# Interface mutations in a minibinder against a DUF59 domain-containing protein

The target is a DUF59 domain-containing protein from a Chloroflexota bacterium, modelled with this sequence: MPITKQEMERVKEIILDGAKTHFPPDVQFQDANVTVKLDAYDEEFINVELLYIADNPVLDGHLMNTLFRVIDEPILASGITAHTLVRYIDINDPTWRGYHKSSTPPSPEP

The starting design is a 69-residue minibinder: MSPKEILKIFQKYEDPIVKYLEKYISSSELKAIIIALDELLESDDEDDDEDAANLVRQLFLLLFDRENQ

The predicted pose of the binder on its target:
Amino acid sequence: MPITKQEMERVKEIILDGAKTHFPPDVQFQDANVTVKLDAYDEEFINVELLYIADNPVLDGHLMNTLFRVIDEPILASGITAHTLVRYIDINDPTWRGYHKSSTPPSPEP
Amino acid sequence: MSPKEILKIFQKYEDPIVKYLEKYISSSELKAIIIALDELLESDDEDDDEDAANLVRQLFLLLFDRENQ
């Protein structure tokens, strides 16, 4: 059964709440981009891009590595069994790929 | 692939992997992973090898995502 939009919205809510609880308060999570992707074997996984602002944009990698311990049970309790992959995106960094995925805008001609 | 095998590959190729990814993804995400990985690799605890391998898997996912451009 494909992952539904309602399930993706639930994953987004769980992950944002989990991240806000798991990280210190100086890391301000703004939003999350949740998409379904296929791996090389045509298996679905949930791709999550957590968008954050922080004075020190280099987060604690140990907290990044252990976020799954906070979110996996609520996600599974919602009936979602697909693997979840979380990426951390500093939205003030113009090089982040989530916002550069779109085609380059045409020349900025008024 | 075992944690020790994954770590061995990463340690051998760390510099070119990091330099490649710096061109295409946020350096802050990459640095956070590398700092945590270095701390785990300095540990003598075998449980930290599993956590380190998990971080390296994250780096490989970032690398392979770029390869699908």

The binder meets the target mainly through its second and third helices. Helix 2 lies across the target loop from Pro57 to Leu59 and the helical residues Gly61, His62 and Met64. Helix 3 runs from target Asn65 and Arg69 to the strand containing Leu85, Val86 and Arg87, and the binder's following loop forms a salt bridge with target Lys37.

Every structure and every effect on binding described here is a computational prediction, and none is measured. Each variant is compared with its parent sequence, the best design at that point.

## Contacts around target Asn65 and Asp93

Modelling suggests that the binder loses affinity with the D51E mutation in helix 3. Binder Asp51 makes a backbone hydrogen bond with target Asn65 and a salt bridge with Arg69, and glutamate preserves both. However, the binder shifts: its Gln58 gains contact with target Leu85, while its Ala36 and Leu40 leave target His62. Accommodating the longer side chain may come at the expense of helix 2 packing, and Asp51 is retained.

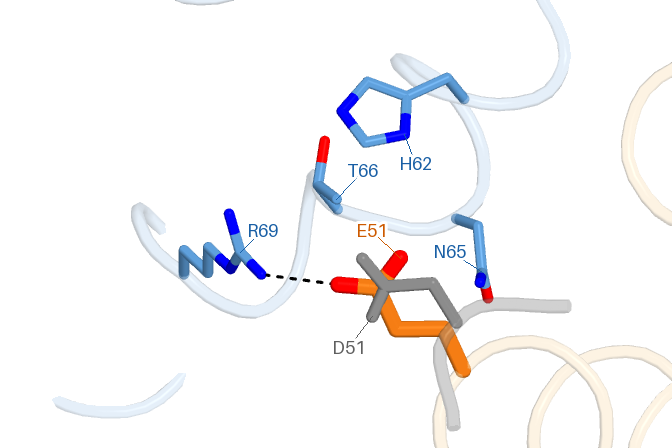
The D51E mutation, with the old side chain in gray, the new one in orange, and target His62, Asn65, Thr66 and Arg69 in blue. The close-ups each come from a single predicted structure, whose polar contacts are dashed; the description keeps to bonds found in a majority of the models.

S28T, near the start of helix 2, is flagged for a predicted gain in affinity. Like serine, threonine rests against target Pro57 and Val58, but it also reaches Asp90 and forms backbone and side-chain hydrogen bonds with Asp93. Its added methyl group may fill space while orienting the hydroxyl. The binder also moves, trading some helix 2 packing for helix 3 contacts with target Phe68, His83 and Thr84. This variant becomes the parent sequence.

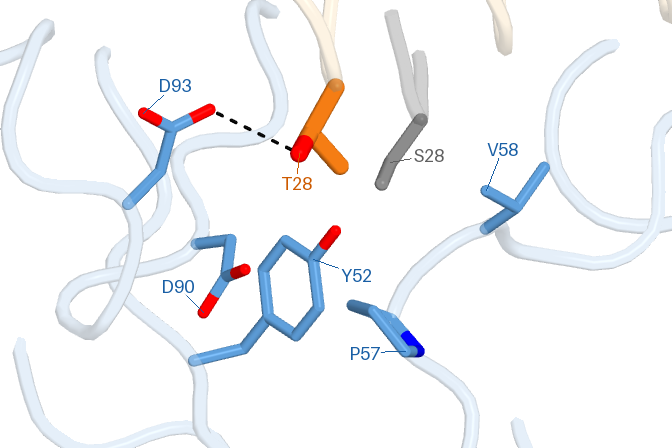
The S28T mutation beside target Tyr52, Pro57, Val58, Asp90 and Asp93.

The computed outcome of L40R, further along helix 2, is a large loss of binding. In the parent sequence, Leu40 lies against target Asn65, whereas the arginine variant cannot be placed reliably on the target. A long, charged side chain may be hard to accommodate beside this target helix, although no dependable contacts are available to confirm it. The mutation is discarded.

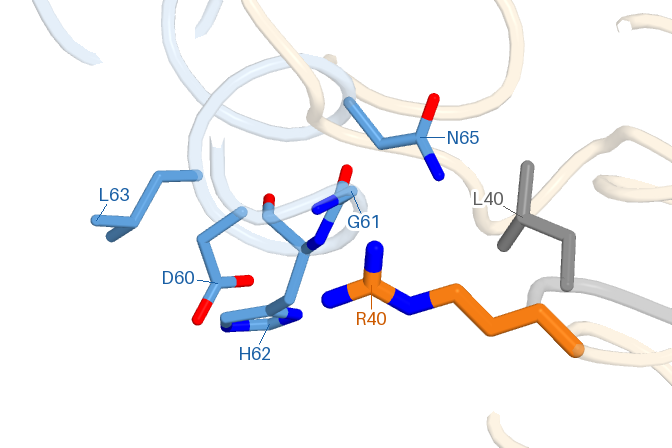
The L40R variant laid onto the earlier design's pose, near target Gly61, His62 and Asn65.

Under Y24W, in helix 1, predicted binding is essentially unaffected. Binder Tyr24 only grazes target Arg87 and Tyr99, and tryptophan keeps just a marginal contact with Arg87. A salt bridge appears elsewhere, between binder Glu50 and target Arg69, without evident benefit. Position 24 seems too peripheral for a larger ring to matter, and tyrosine stays.

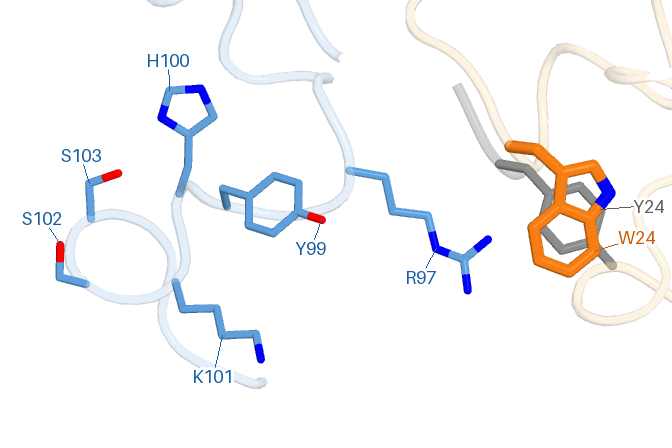
The Y24W mutation with target Arg97, Tyr99, His100 and neighbouring residues.

One would expect the S27D variant to bind far more weakly than the parent sequence. Binder Ser27, at the start of helix 2, lightly touches target Asp93 and Thr95, and with aspartate there no trustworthy bound arrangement emerges. Repulsion between the new carboxylate and target Asp93 is a plausible cause, since like charges interact even without close packing. Ser27 is kept.

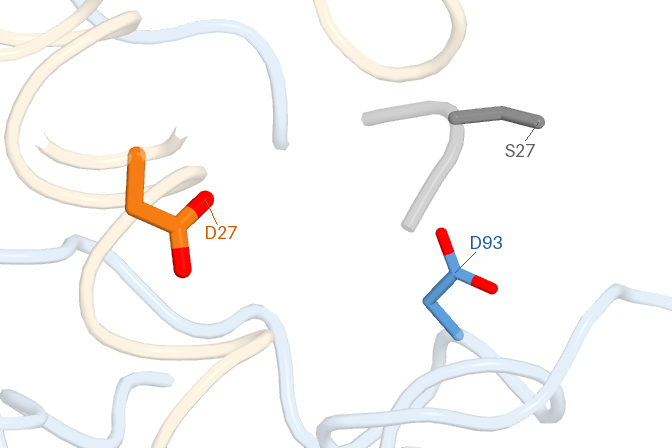
The S27D variant superimposed on the earlier design's pose, with target Asp93.

In the variant combining A36G and L40E, the modelled association is much weaker than in the parent sequence. Binder Ala36 normally contacts target Gly61 and makes a backbone hydrogen bond with Asn65, which binder Leu40 also touches. The variant has no well-defined position on the target. Glycine may destabilize helix 2, and glutamate may, like arginine, be an unsuitable charge at position 40. Their effects cannot be separated, and neither is carried forward.

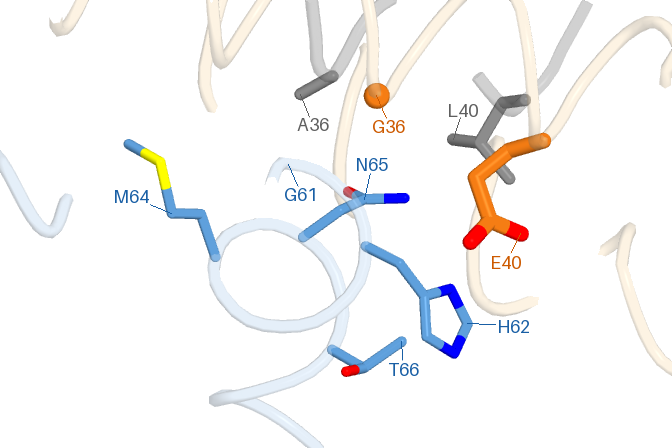
The A36G and L40E mutations opposite target Gly61, His62, Met64, Asn65 and Thr66.

Modelling suggests that the binder gains affinity when S26P and L40A are introduced together. Ser26, in the loop before helix 2, only skims target Asp93, Thr95 and Trp96, whereas proline settles against Trp96. Binder Ala40 retains little of leucine's contact with target Asn65. Elsewhere, binder Ser27 gains a backbone hydrogen bond with target Asp93, and binder Phe60 and Arg66 engage target Ala40. Proline pairs well with aromatic rings and may stiffen the loop, but either mutation could account for the gain. Both join S28T in the parent sequence.

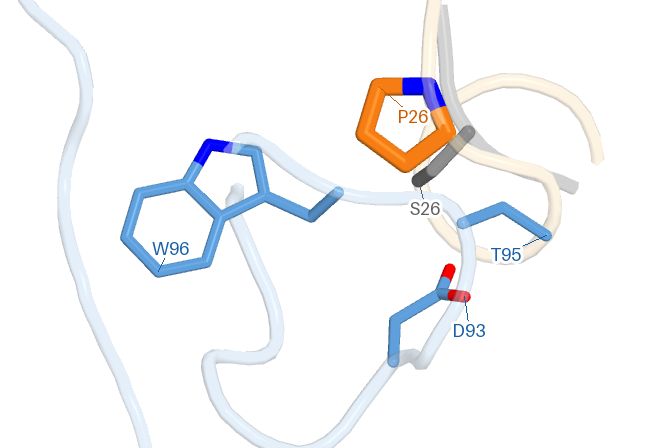
The S26P mutation with target Asp93, Thr95 and Trp96.

The pair S27H and N54Y is flagged for a large predicted loss of affinity. In the parent sequence, Ser27 makes backbone hydrogen bonds with target Asp93 and Thr95, and Asn54 in helix 3 leans on target Phe68. With both replaced, the placement of the binder becomes uncertain. Either ring might crowd its surroundings, but the responsible mutation cannot be identified, and both are dropped.

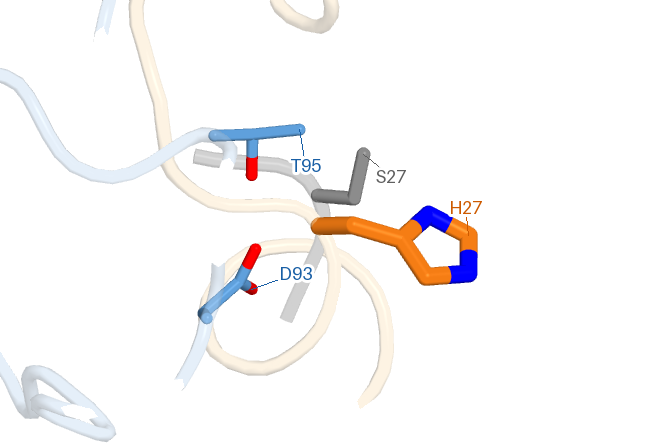
The S27H mutation with target Asp93 and Thr95.

## The target's Ala40 loop and Gly61 helix

The predicted outcome of F64K, at the end of helix 3, is a severe loss of binding. Binder Phe64 shares a main-chain hydrogen bond with target Ala40, while the lysine variant yields no credible complex. Lysine could make the same backbone bond, so that contact alone does not explain the result. The aromatic side chain may help hold this end of the binder in shape, and it is retained.

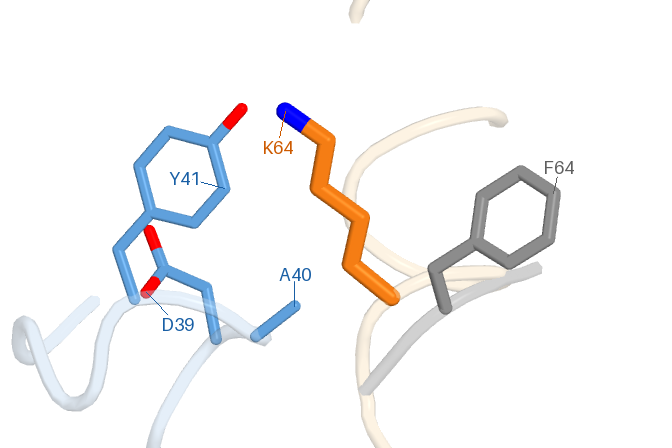
The F64K mutation near target Asp39, Ala40 and Tyr41.

Under I35V and E39F, both in helix 2, computed binding is far worse. Local changes are modest: valine loses isoleucine's faint contact with target Met64, and phenylalanine covers target Gly61 and His62 as glutamate does. Further away, binder Phe60 leaves target Ala40 and Tyr41, and binder Arg66 loses its main-chain bond with target Leu38, although binder Thr28 regains target Pro57. The pair may disturb the seating of the whole binder, and it is rejected.

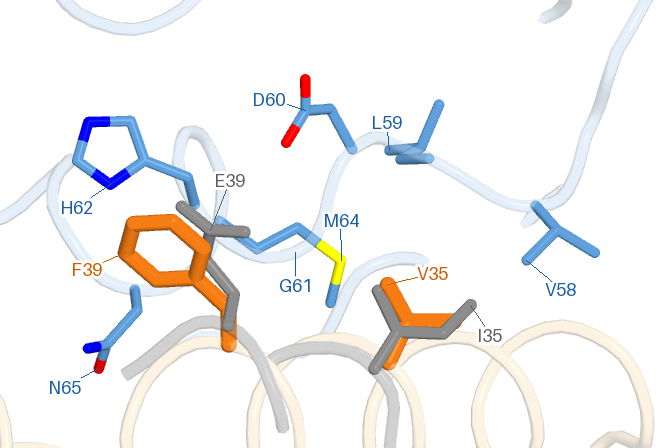
The I35V and E39F mutations with target Val58, Leu59, Gly61, His62 and Met64.

The variant carrying A36E and E39D is expected to bind much more weakly than the parent sequence. Binder Glu36 keeps the backbone hydrogen bond with target Asn65 and adds packing against Met64 and Asn65. Binder Asp39 remains on target Gly61 and His62 and gains a hydrogen bond to Asn65. These added contacts do not explain the loss. One possibility is the cost of stripping water from a carboxylate placed where alanine had been. Neither mutation is kept.

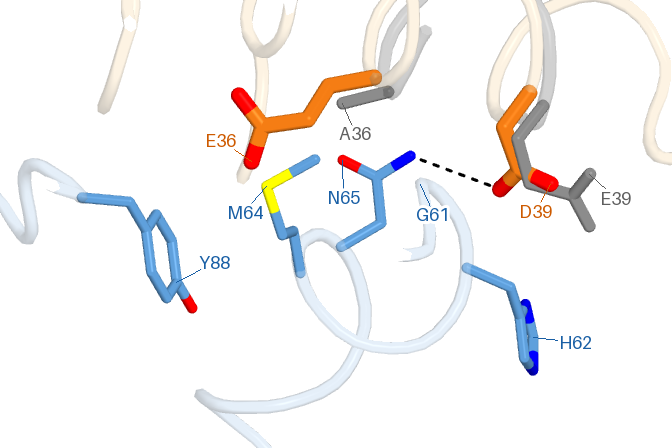
The A36E and E39D mutations with target Gly61, His62, Met64, Asn65 and Tyr88.

## Helix 3 along the target strands

In the Q58S variant, the predicted interaction is far weaker than in the parent sequence. Binder Gln58 hydrogen-bonds to the backbone of target Thr84 and Val86 while lying against Leu85. With serine, the binder finds no convincing position. A glutamine amide can both donate and accept hydrogen bonds along a strand, and serine is probably too short to substitute. Gln58 stays.

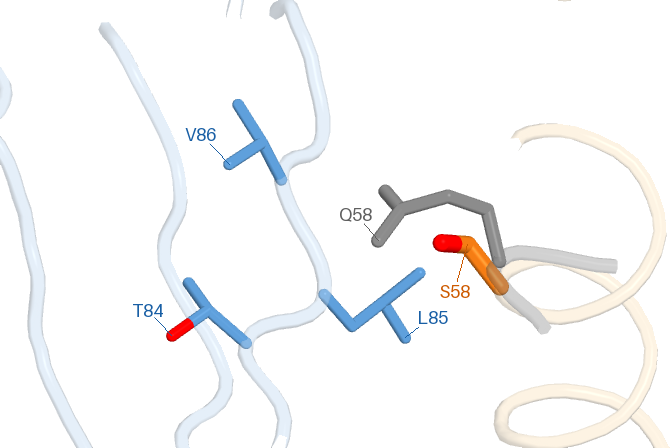
The Q58S mutation beside target Thr84, Leu85 and Val86.

Modelling suggests that R57K lowers affinity. Both arginine and lysine contact target His83, and the differences appear around helix 2. Binder Thr28 exchanges its packing against target Asp90 and Asp93 for Pro57, and binder Glu39 leaves target His62. New contacts from binder Pro26 and Ala36 apparently do not compensate. Even a substitution that conserves charge may therefore alter distant packing, and Arg57 is retained.

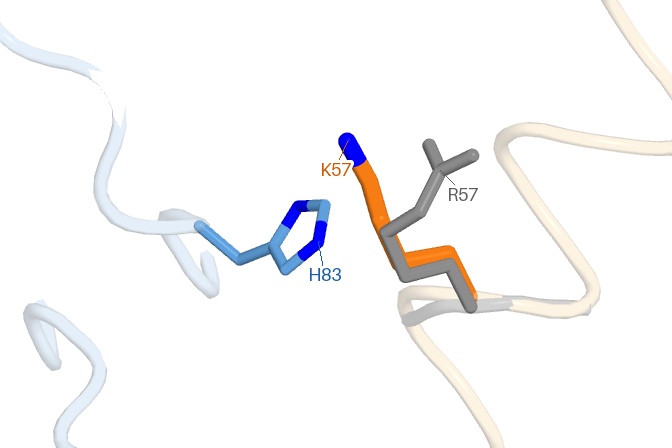
The R57K mutation next to target His83.

L61W together with R66L is flagged for a large drop in predicted affinity. Binder Leu61 sits against target Phe45 and Leu85, whereas tryptophan contacts Asp39 instead. Binder Arg66, in the loop after helix 3, bonds to the backbone of target Leu38 and Ala40 and forms a salt bridge with Asp42, while leucine makes no lasting contact. The variant thus gives up both a hydrophobic fit and a polar network. Either could explain the result, and the parent sequence is unchanged.

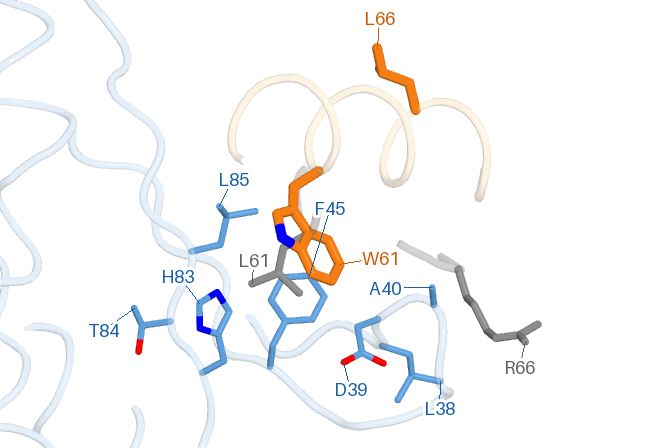
The L61W and R66L mutations with target Leu38, Asp39, Ala40, Phe45 and Leu85.

## Helix 2 and the target's Pro57 and Asp93 loops

The computed outcome of A32N is a gain in binding. Binder Ala32 touches only target Met64. Asparagine keeps that contact, adds packing against Leu59, and hydrogen-bonds to target Tyr52 and the backbone of Pro57 and Leu59. Its compact amide appears to satisfy polar groups that a methyl group cannot. Nearby, binder Ser27, Thr28 and Ile35 gain contacts with target Thr95, Pro57 and Val58, respectively, although some contacts with target Ala40 lapse. A32N enters the parent sequence.

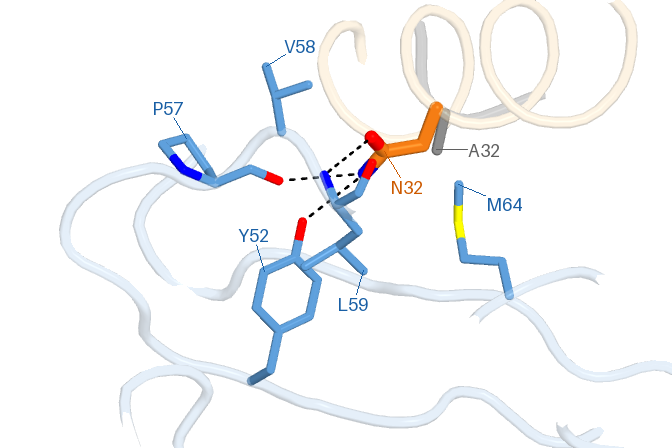
The A32N mutation among target Tyr52, Pro57, Val58, Leu59 and Met64.

Under N32W, predicted binding is worse. Tryptophan still hydrogen-bonds to target Tyr52 and spreads over Pro57, Val58, Leu59 and Met64, but asparagine's bonds to the loop backbone disappear. Binder Ser27, Thr28 and Lys31 also lose contacts. This site seems to reward matched hydrogen bonding more than added bulk, and Asn32 is kept.

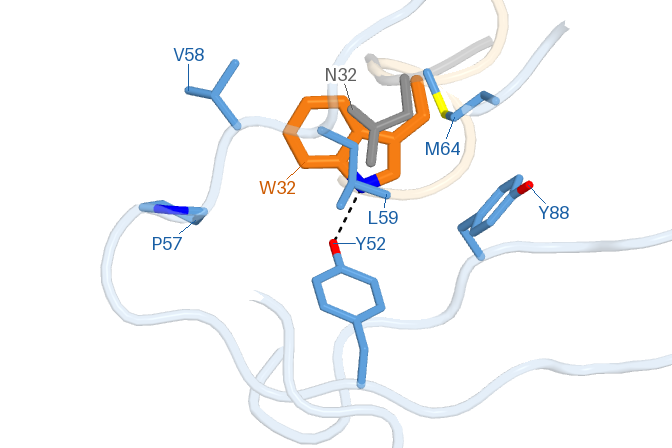
The N32W mutation among target Tyr52, Pro57, Val58, Leu59, Met64 and Tyr88.

One would expect the S27K variant to bind about as tightly as the parent sequence. The backbone hydrogen bonds with target Asp93 and Thr95 persist, and packing against Thr95 replaces serine's side-chain bond to it. Tolerance of lysine supports the inference that aspartate's effect here arises from negative charge rather than size. With no clear advantage, the mutation is not adopted.

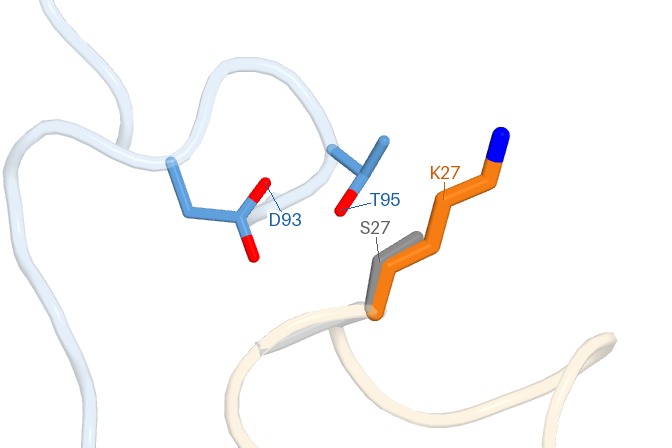
The S27K mutation with target Asp93 and Thr95.

## The interface as a whole

The best design carries S26P, S28T, A32N and L40A. Its interface is modelled with confidence, and it is predicted to bind far better than the starting design.

Its sequence is: MSPKEILKIFQKYEDPIVKYLEKYIPSTELKNIIIALDEALESDDEDDDEDAANLVRQLFLLLFDRENQ

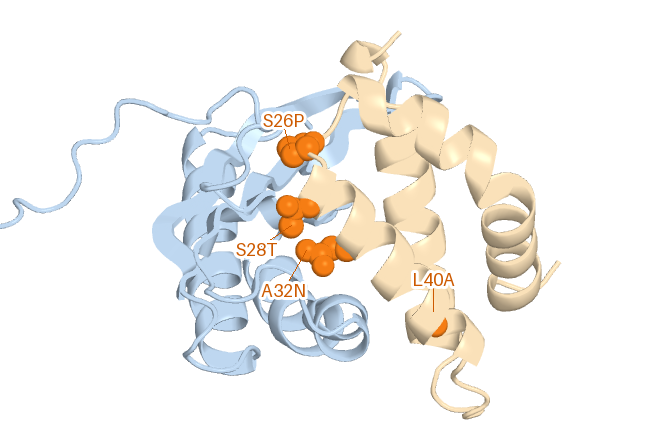
The final complex, with the target in pale blue, the binder in pale orange, and side chains that differ from the start as orange spheres.

Around the start of helix 2, the predictions favor compact side chains matched to the target's loops. Binder Thr28 bonds to target Asp93, and binder Asn32 to target Tyr52 and the backbone of Pro57 and Leu59, each supported by a single mutation. Binder Pro26, against target Trp96, is supported only in combination with alanine at position 40. Position 27 accepts serine or lysine, but aspartate there is disfavored.

Along helix 3, the predictions favor keeping a long amide at position 58 for the target strand, aspartate at 51 opposite target Arg69, arginine at 57 beside target His83, and phenylalanine at 64. Binder Leu61 against target Phe45 and Leu85, and binder Arg66 opposite target Asp42, also appear worth preserving, although they are tested only together. Salt bridges from binder Glu29 to target Arg87, and from binder Asp65 and Glu67 to target Lys37, are present in the model but untested.

The changes to avoid are added charge at binder positions 36 and 40 facing the target helix, with the clearest evidence for arginine at 40, and larger aromatic side chains within the interface, which appear only in variants predicted to bind more weakly. Overall, the predictions favor polar groups of the right length to reach the target's backbone, supported by modest hydrophobic packing.